# A minibinder at the helical face of a HEPN domain

The target was a HEPN domain-containing protein from a Poribacteria bacterium. Its site was a mostly helical surface, with nonpolar side chains set among polar and charged ones.

Target sequence: MMLTWQQWMNKSQASMTAARNSLMAEDLAAAVSRAYFAAFQAVTGILIKRGDKPNPATGNWGHTGTQNQFTVLIRQIRSKQRRLRQARQHFRNLYLARPYADYGDDSIFTTNTVEQLVRQAGQVVSLMQRLIEDGDI

Starting binder, 64 residues: MKLTKKQKAGYLIFLAAQAADKSRSELRAILRAMLMKKARETGDSTEEEVDELVDALMKELTGD

The two are predicted to dock like this:
Amino acid sequence: MMLTWQQWMNKSQASMTAARNSLMAEDLAAAVSRAYFAAFQAVTGILIKRGDKPNPATGNWGHTGTQNQFTVLIRQIRSKQRRLRQARQHFRNLYLARPYADYGDDSIFTTNTVEQLVRQAGQVVSLMQRLIEDGDI
Amino acid sequence: MKLTKKQKAGYLIFLAAQAADKSRSELRAILRAMLMKKARETGDSTEEEVDELVDALMKELTGD
């Protein structure tokens, strides 16, 4: 069953809460993983709200596909360009970090690094919500 | 200079955390300084080889 864009945005908020809770508990790998999912889910929601058709087997574009689709999307939005380019870089930062979080190898993560990544995820999610609220999507 | 996948990830994740308020050229300079320091400590890379690695990692960071 395909999720609605609202369901994807709701998942994103839950993932942000989980990321912040994991960071507070000093579970750095979990915090990065949940931060990535928050951004991924918010971007997926935006793509679906625009009317784009995801892979019907999964209901999304996958990790790399979502990166590519977001890059295409932001070129088509006439407002908020500086923040959208920043969000693209933030989403890519999380995408690059995700594999190392998923394998449980915490040695490359520090608390300060993960605090910044969680903050970057929050900025991506907030901007996606703002696009919806302002009618840019 | 040959970096392992983990070493590359470490540099990329550190730079990603700095990216919030730094330009691409500032991030490149930070990365270059770290890799030049490593090259001097190991003695195993020329300045040109460092610059090639810097360019490759910056390309991976930005996705260009």

Both the structures and the effects of the swaps came from comparing computed predictions, and nothing was measured.

In the starting model, the binder's first helix ran from target Asp105 and Tyr100, across Ala97 and Phe109, to Asn93 and Gln120. Its third helix offered backbone hydrogen bonds to target Arg88, Gln89 and Arg92. Each trial made a pair of swaps in the baseline, the best design up to that point, so each outcome belonged to the pair.

## The first helix beside target Asn93

Trial 1 changed binder alanine 17 to glycine and alanine 19 to serine, and the prediction flagged a possible gain in affinity. Ala17 had rested against target Thr113 and Gln116, which glycine only grazed. Ala19 had hardly reached target Asn93, whereas serine hydrogen-bonded to both Asn93 and Gln120, although binder Ala16 lost its backbone bond to Asn93. A small hydroxyl suits a pair of amide side chains and may have outweighed the lost packing. Both swaps entered the baseline.

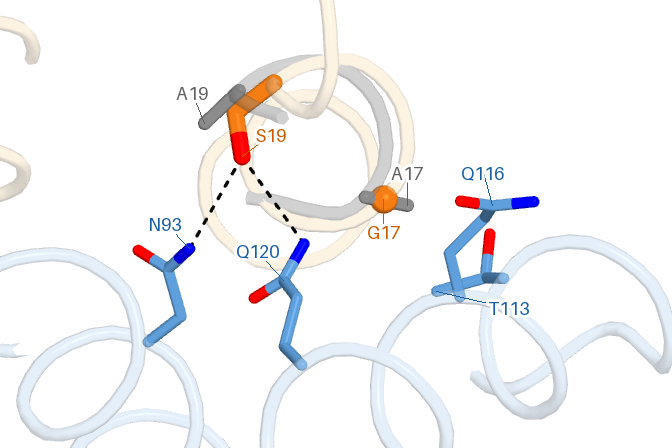
Alanine 17 to glycine and alanine 19 to serine, with old side chains gray, new ones orange, and target Asn93, Thr113, Gln116 and Gln120 blue. Dashes in these pictures mark polar contacts in a single prediction; some don't hold up in repeat predictions, and the text doesn't count them.

For trial 2, binder lysine 6 to alanine and alanine 16 to isoleucine, the model expected binding to hold about level. Lys6 had made a salt bridge to target Asp105, hydrogen-bonded to Ser107 and leaned on Ile108, and alanine kept none of this. Ile16 stayed against target Asn93 and reached Leu117, but lacked the backbone bond to Gln120. Binder Ser19 also lost its bond to Asn93, while binder Arg24 gained one to target Gln89. The gains may simply have offset the losses, and the baseline stayed as it was.

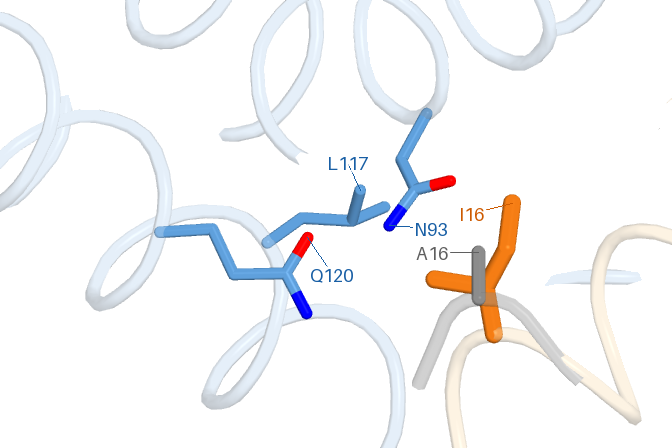
Alanine 16 to isoleucine, with target Asn93, Leu117 and Gln120.

## The flanks at target Arg92 and Asp105

Bearing phenylalanine 14 to tyrosine and glutamate 60 to phenylalanine, the binder of trial 3 was predicted to bind less strongly. Position 14, on the first helix, only brushed target Thr113 with either ring. On the third helix, Phe60 kept the backbone bond to target Arg92 and added packing against Leu96, and binder Arg24 no longer sat near the like charge of target Arg88. These changes looked favorable, so the contacts did not explain the loss. Neither swap was kept.

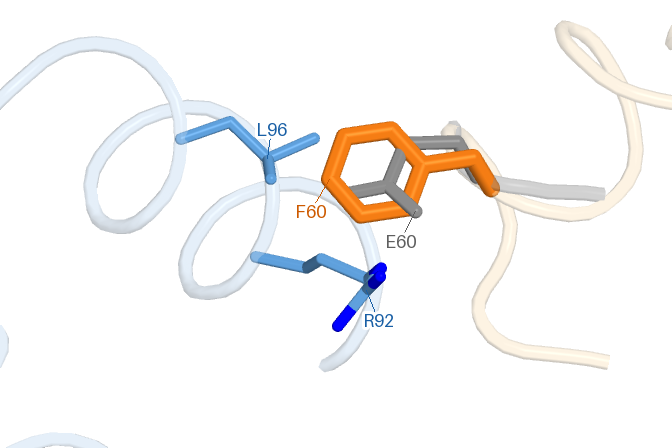
Glutamate 60 to phenylalanine, with target Arg92 and Leu96.

Trial 4, binder lysine 6 to arginine and threonine 62 to glycine, drew a flag for a possible loss of predicted affinity. Arginine preserved the salt bridge to target Asp105, the bond to Ser107 and the contact with Ile108. Gly62 lost threonine's backbone bond to target Arg88, though neighboring Gly63 picked up one to target Gln89. Glycine may have loosened the end of the third helix, but a cost from arginine could not be excluded. The baseline stood.

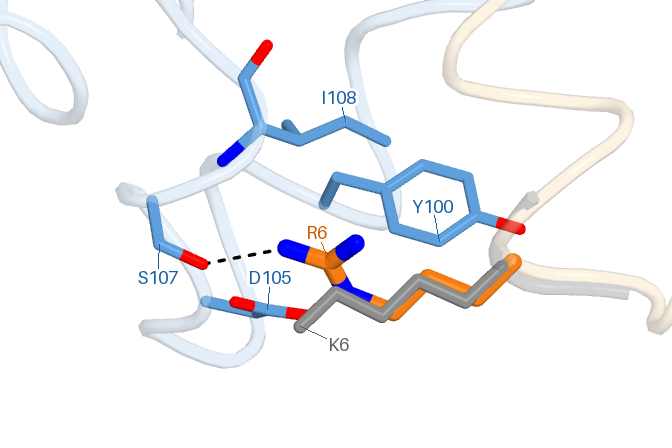
Lysine 6 to arginine, with target Tyr100, Asp105, Ser107 and Ile108.

For trial 5, binder glycine 10 to methionine and glutamate 60 to tryptophan, the model expected binding to fall sharply. Met10, on the first helix, pressed against target Ile108, which glycine had scarcely reached. Trp60 retained the backbone bond to target Arg92 and lay against Leu96. As in trial 3, an aromatic residue at 60 added contact in a poorer design. Perhaps the acid had suited this arginine-rich flank, or the lack of a side chain at 10 had let the helix sit close. Both swaps were dropped.

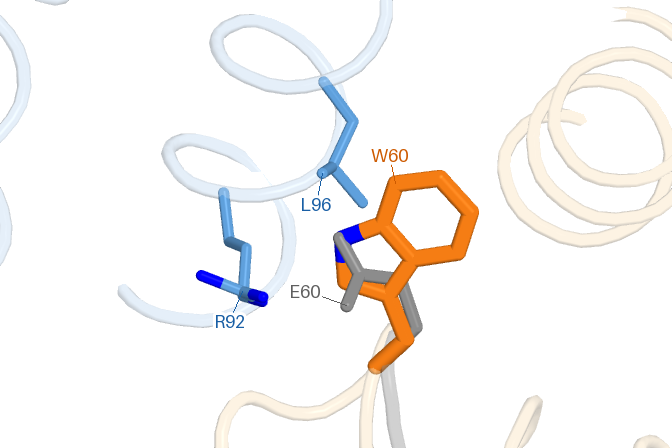
Glutamate 60 to tryptophan, with target Arg92 and Leu96.

With leucine 61 to lysine and threonine 62 to asparagine, the binder of trial 6 bound less strongly in the model. Position 61 kept its backbone bonds to target Gln89 and Arg92, as did position 62 to Arg88, so the contacts offered no explanation. Lysine may have been unwelcome near those arginines, or the new side chains may have supported the helix end less well. The baseline was unchanged.

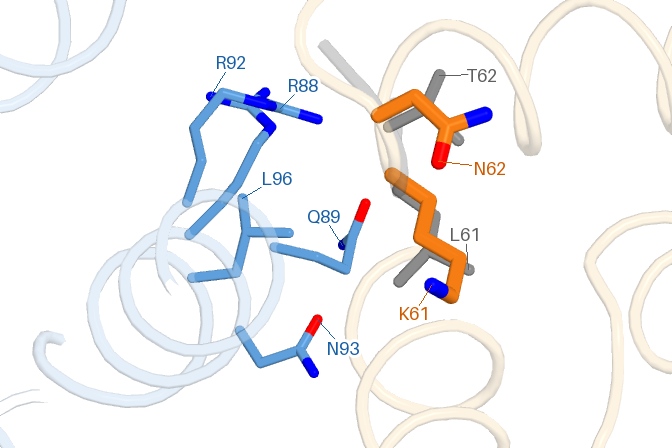
Leucine 61 to lysine and threonine 62 to asparagine, with target Arg88, Gln89, Arg92, Asn93 and Leu96.

## The nonpolar patch and the end of the third helix

Trial 7 changed binder isoleucine 13 to methionine and alanine 16 to leucine, and the prediction flagged a possible large loss of affinity. Met13 met the same target residues as Ile13 had: Ala97, Ile108 and Phe109. Leu16 still lay against target Asn93 but lost the backbone bond to Gln120. That bond had also gone in trial 2 without a net penalty, which cast some suspicion on position 13. Flexible methionine may have fitted the patch less snugly than branched isoleucine. The pair was discarded.

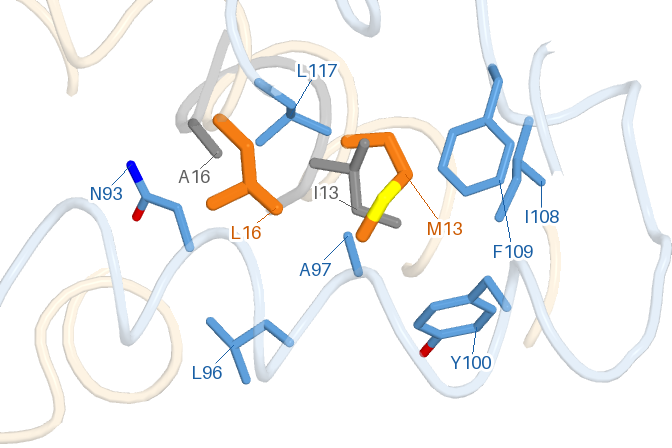
Isoleucine 13 to methionine and alanine 16 to leucine, with target residues including Asn93, Ala97, Ile108 and Phe109.

For trial 8, binder leucine 61 to isoleucine and glycine 63 to arginine, binding was expected to drop steeply. Leu61 had bonded through its backbone to target Gln89 and Arg92, and Gly63, just past the helix, had skimmed Arg92. The variant could not be placed reliably, leaving no new contacts to interpret. Branching near the helix backbone and a positive charge beside Arg92 were both plausible liabilities. Neither swap went forward.

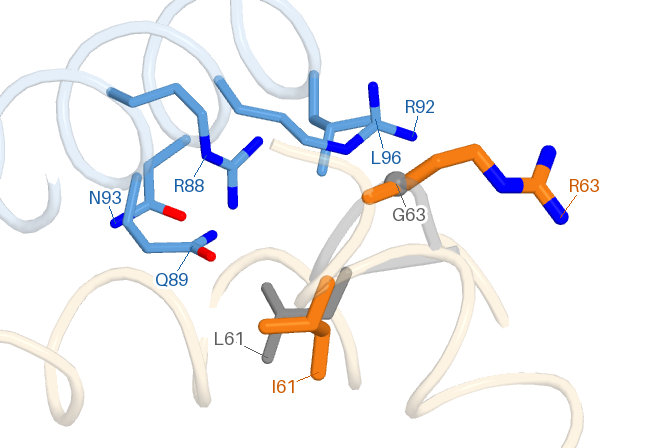
Leucine 61 to isoleucine and glycine 63 to arginine, laid onto the earlier design's pose, with target Arg88, Gln89, Arg92, Asn93 and Leu96.

Carrying alanine 9 to serine and threonine 62 to serine, the binder of trial 9 was modelled as binding more weakly. Ser9, on the first helix, kept alanine's packing against target Tyr100 and added a hydrogen bond to it. Ser62 preserved the backbone bond to target Arg88, but binder Lys6 came away from target Ile108. Burying a hydroxyl means stripping its water, and the new bond may not have repaid that cost. The baseline remained.

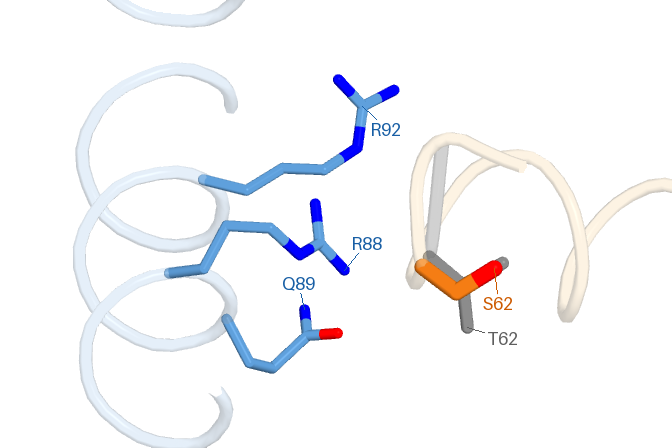
Threonine 62 to serine, with target Arg88, Gln89 and Arg92.

## The first helix over target Ile108

Trial 10, binder lysine 6 to histidine and alanine 20 to glycine, was flagged for a possible gain in computed affinity. His6 replaced the salt bridge to target Asp105 with a hydrogen bond and lost the bond to Ser107, while staying against Asp105 and Ile108. In the loop after the first helix, Ala20 had lightly touched target Gln86 and Gln116, and glycine grazed only Gln86. The salt bridge thus seemed dispensable. A compact ring may have fitted better, or glycine may have eased the turn. Both swaps joined the baseline.

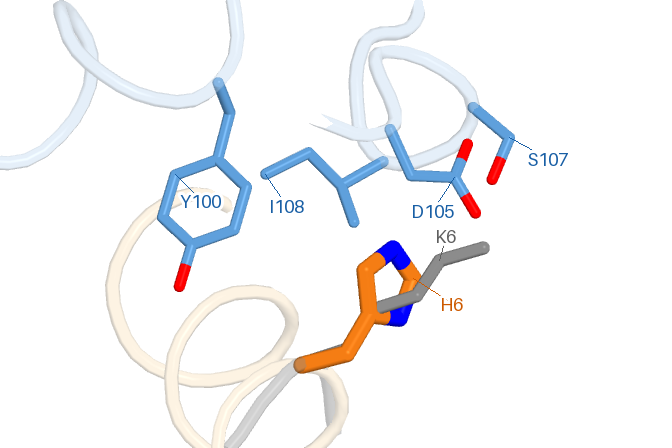
Lysine 6 to histidine, with target Tyr100, Asp105, Ser107 and Ile108.

For trial 11, binder glycine 10 to methionine and isoleucine 13 to serine, the model expected a large fall in binding. Gly10 had sat just within reach of target Ile108, and Ile13 had covered Ala97, Ile108 and Phe109. No trustworthy arrangement emerged for the variant. Serine would probably leave that greasy patch poorly filled, but Met10 had already appeared in a large loss, so either swap could have been responsible. Both were set aside.

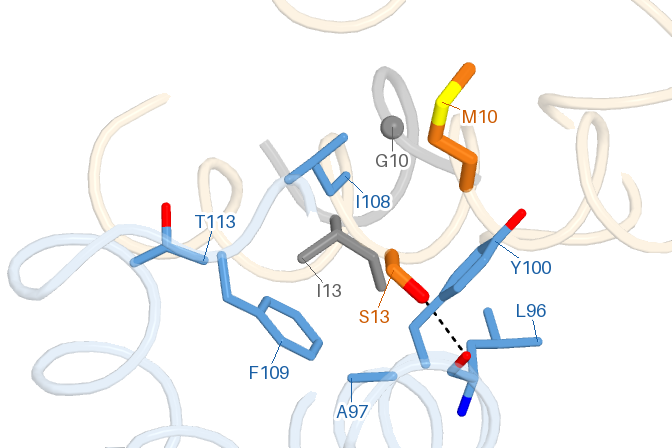
Isoleucine 13 to serine and glycine 10 to methionine, with target Leu96, Ala97, Tyr100, Ile108, Phe109 and Thr113.

Bearing isoleucine 13 to serine and serine 19 to alanine, the binder of trial 12 was predicted to bind far less strongly. Again its placement was uncertain. The swaps removed the side chain that had covered target Ala97, Ile108 and Phe109, along with the serine that had bonded to target Asn93. A second collapse with Ser13, now with Gly10 intact, strengthened the case for isoleucine without isolating it. The baseline was retained.

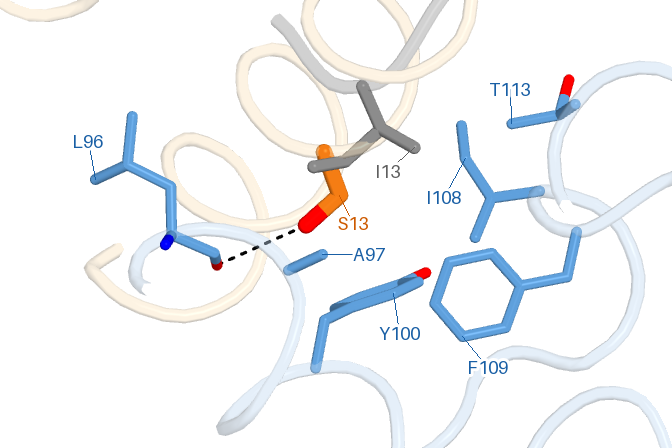
Isoleucine 13 to serine, with target Leu96, Ala97, Tyr100, Ile108, Phe109 and Thr113.

## Around target Gln89, Tyr100 and Thr113

Trial 13 changed binder glutamine 18 to arginine and leucine 61 to phenylalanine, and the prediction suggested little or no effect on affinity. Position 18, on the first helix, traded a glancing contact with target Asn112 for one with Thr113. Phe61 kept the backbone bonds to target Gln89 and Arg92 and settled against Gln89, to which binder Arg24 also gained a hydrogen bond. Position 61 apparently had room for a ring, but the pair brought no clear benefit and was not adopted.

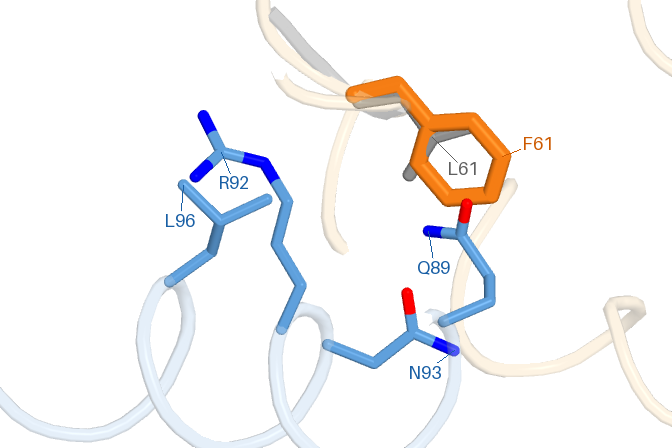
Leucine 61 to phenylalanine, with target Gln89, Arg92, Asn93 and Leu96.

For trial 14, binder histidine 6 to phenylalanine and glutamate 60 to aspartate, the model expected binding to rise. Phe6 gave up the hydrogen bond to target Asp105, remained against Asp105 and Ile108, and now reached Tyr100. Asp60 held the backbone bond to target Arg92 and kept the negative charge on a shorter side chain. Packing between the aromatic rings was the most visible explanation, although aspartate may have contributed. Both swaps were carried forward.

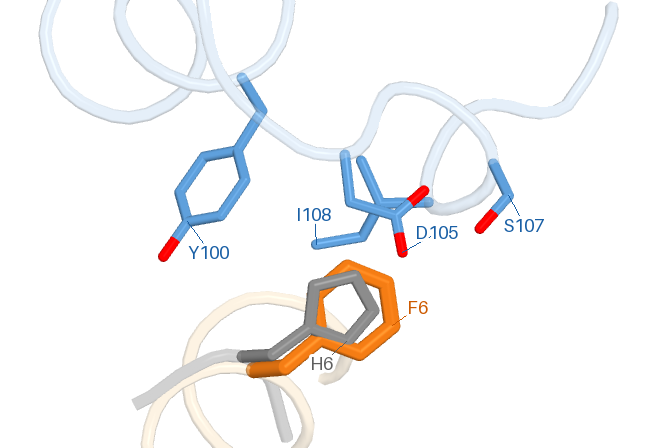
Histidine 6 to phenylalanine, with target Tyr100, Asp105, Ser107 and Ile108.

With phenylalanine 6 to aspartate and alanine 9 to threonine, the binder of trial 15 was computed to bind much more weakly. Both original residues had rested on target Tyr100, and the model found no dependable position for the variant. Aspartate would remove the ring and put a negative charge beside target Asp105, while threonine might crowd Tyr100. Neither was kept.

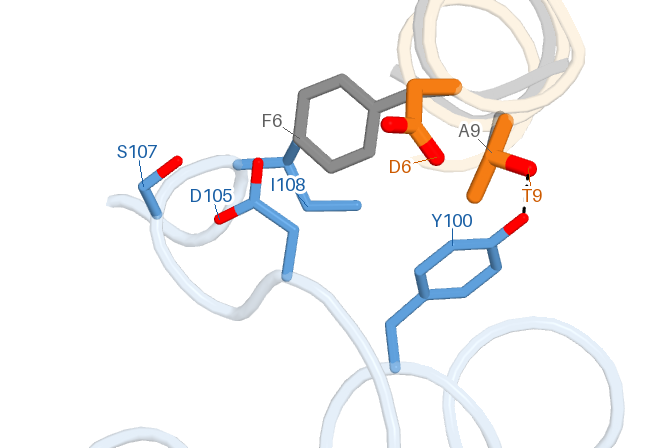
Phenylalanine 6 to aspartate and alanine 9 to threonine, with target Tyr100, Asp105, Ser107 and Ile108.

Trial 16, binder phenylalanine 14 to histidine and aspartate 21 to threonine, was flagged as possibly neutral for predicted affinity. Neither position 14 on the first helix nor position 21 in the following loop held a lasting contact with the target, before or after, which fitted the lack of effect. The baseline stayed in place.

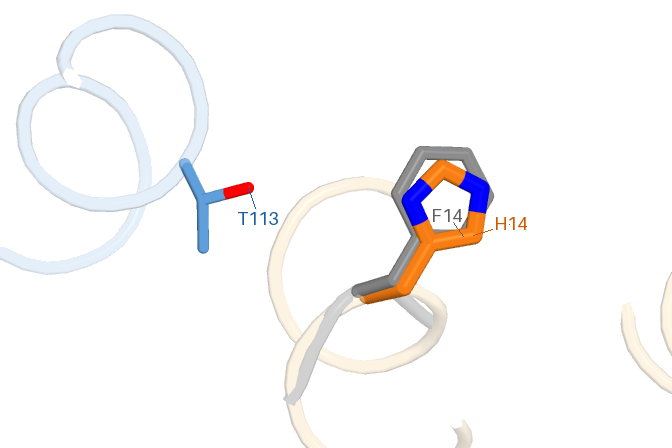
Phenylalanine 14 to histidine, with target Thr113.

## The whole interface

The best design was that of trial 14, with a confidently modelled interface and predicted binding far better than at the start. Its net swaps were lysine 6 to phenylalanine, alanine 17 to glycine, alanine 19 to serine, alanine 20 to glycine and glutamate 60 to aspartate.

Final binder: MKLTKFQKAGYLIFLAGQSGDKSRSELRAILRAMLMKKARETGDSTEEEVDELVDALMKDLTGD

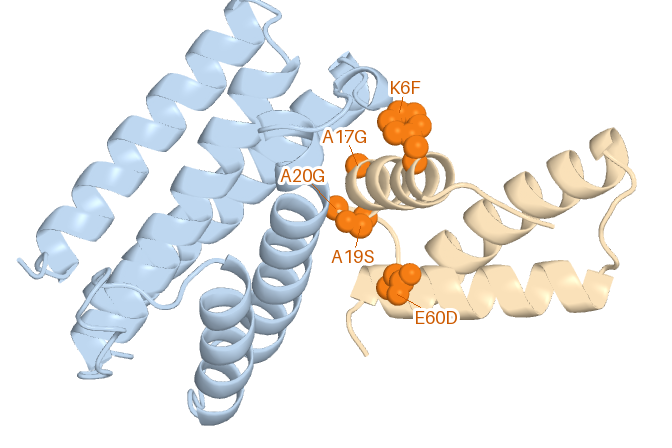
The whole final complex, with the target pale blue, the binder pale orange and side chains that differ from the start as orange spheres.

Although no swap was tested alone, the predictions favored a first helix with a closely fitted nonpolar face. That meant an aromatic ring at binder position 6 against target Tyr100 and Ile108, a small alanine at 9 on Tyr100, and isoleucine at 13 over Ala97, Tyr100, Ile108 and Phe109. Toward target Asn93 and Gln120 they favored small residues, with binder Ala16 bonding through its backbone, Ser19 bonding to Asn93, and glycines at 17 and 20. Binder positions 60 to 62 held target Arg88, Gln89 and Arg92 through the backbone, and fared best with an acid at 60, leucine or phenylalanine at 61, and threonine at 62.

The predictions disfavored designs with an acid at binder position 6, a hydroxyl at 9, methionine at 10, serine or methionine at 13, an aromatic at 60, or added positive charge at the end of the third helix. Extra contacts alone were a poor guide to predicted binding.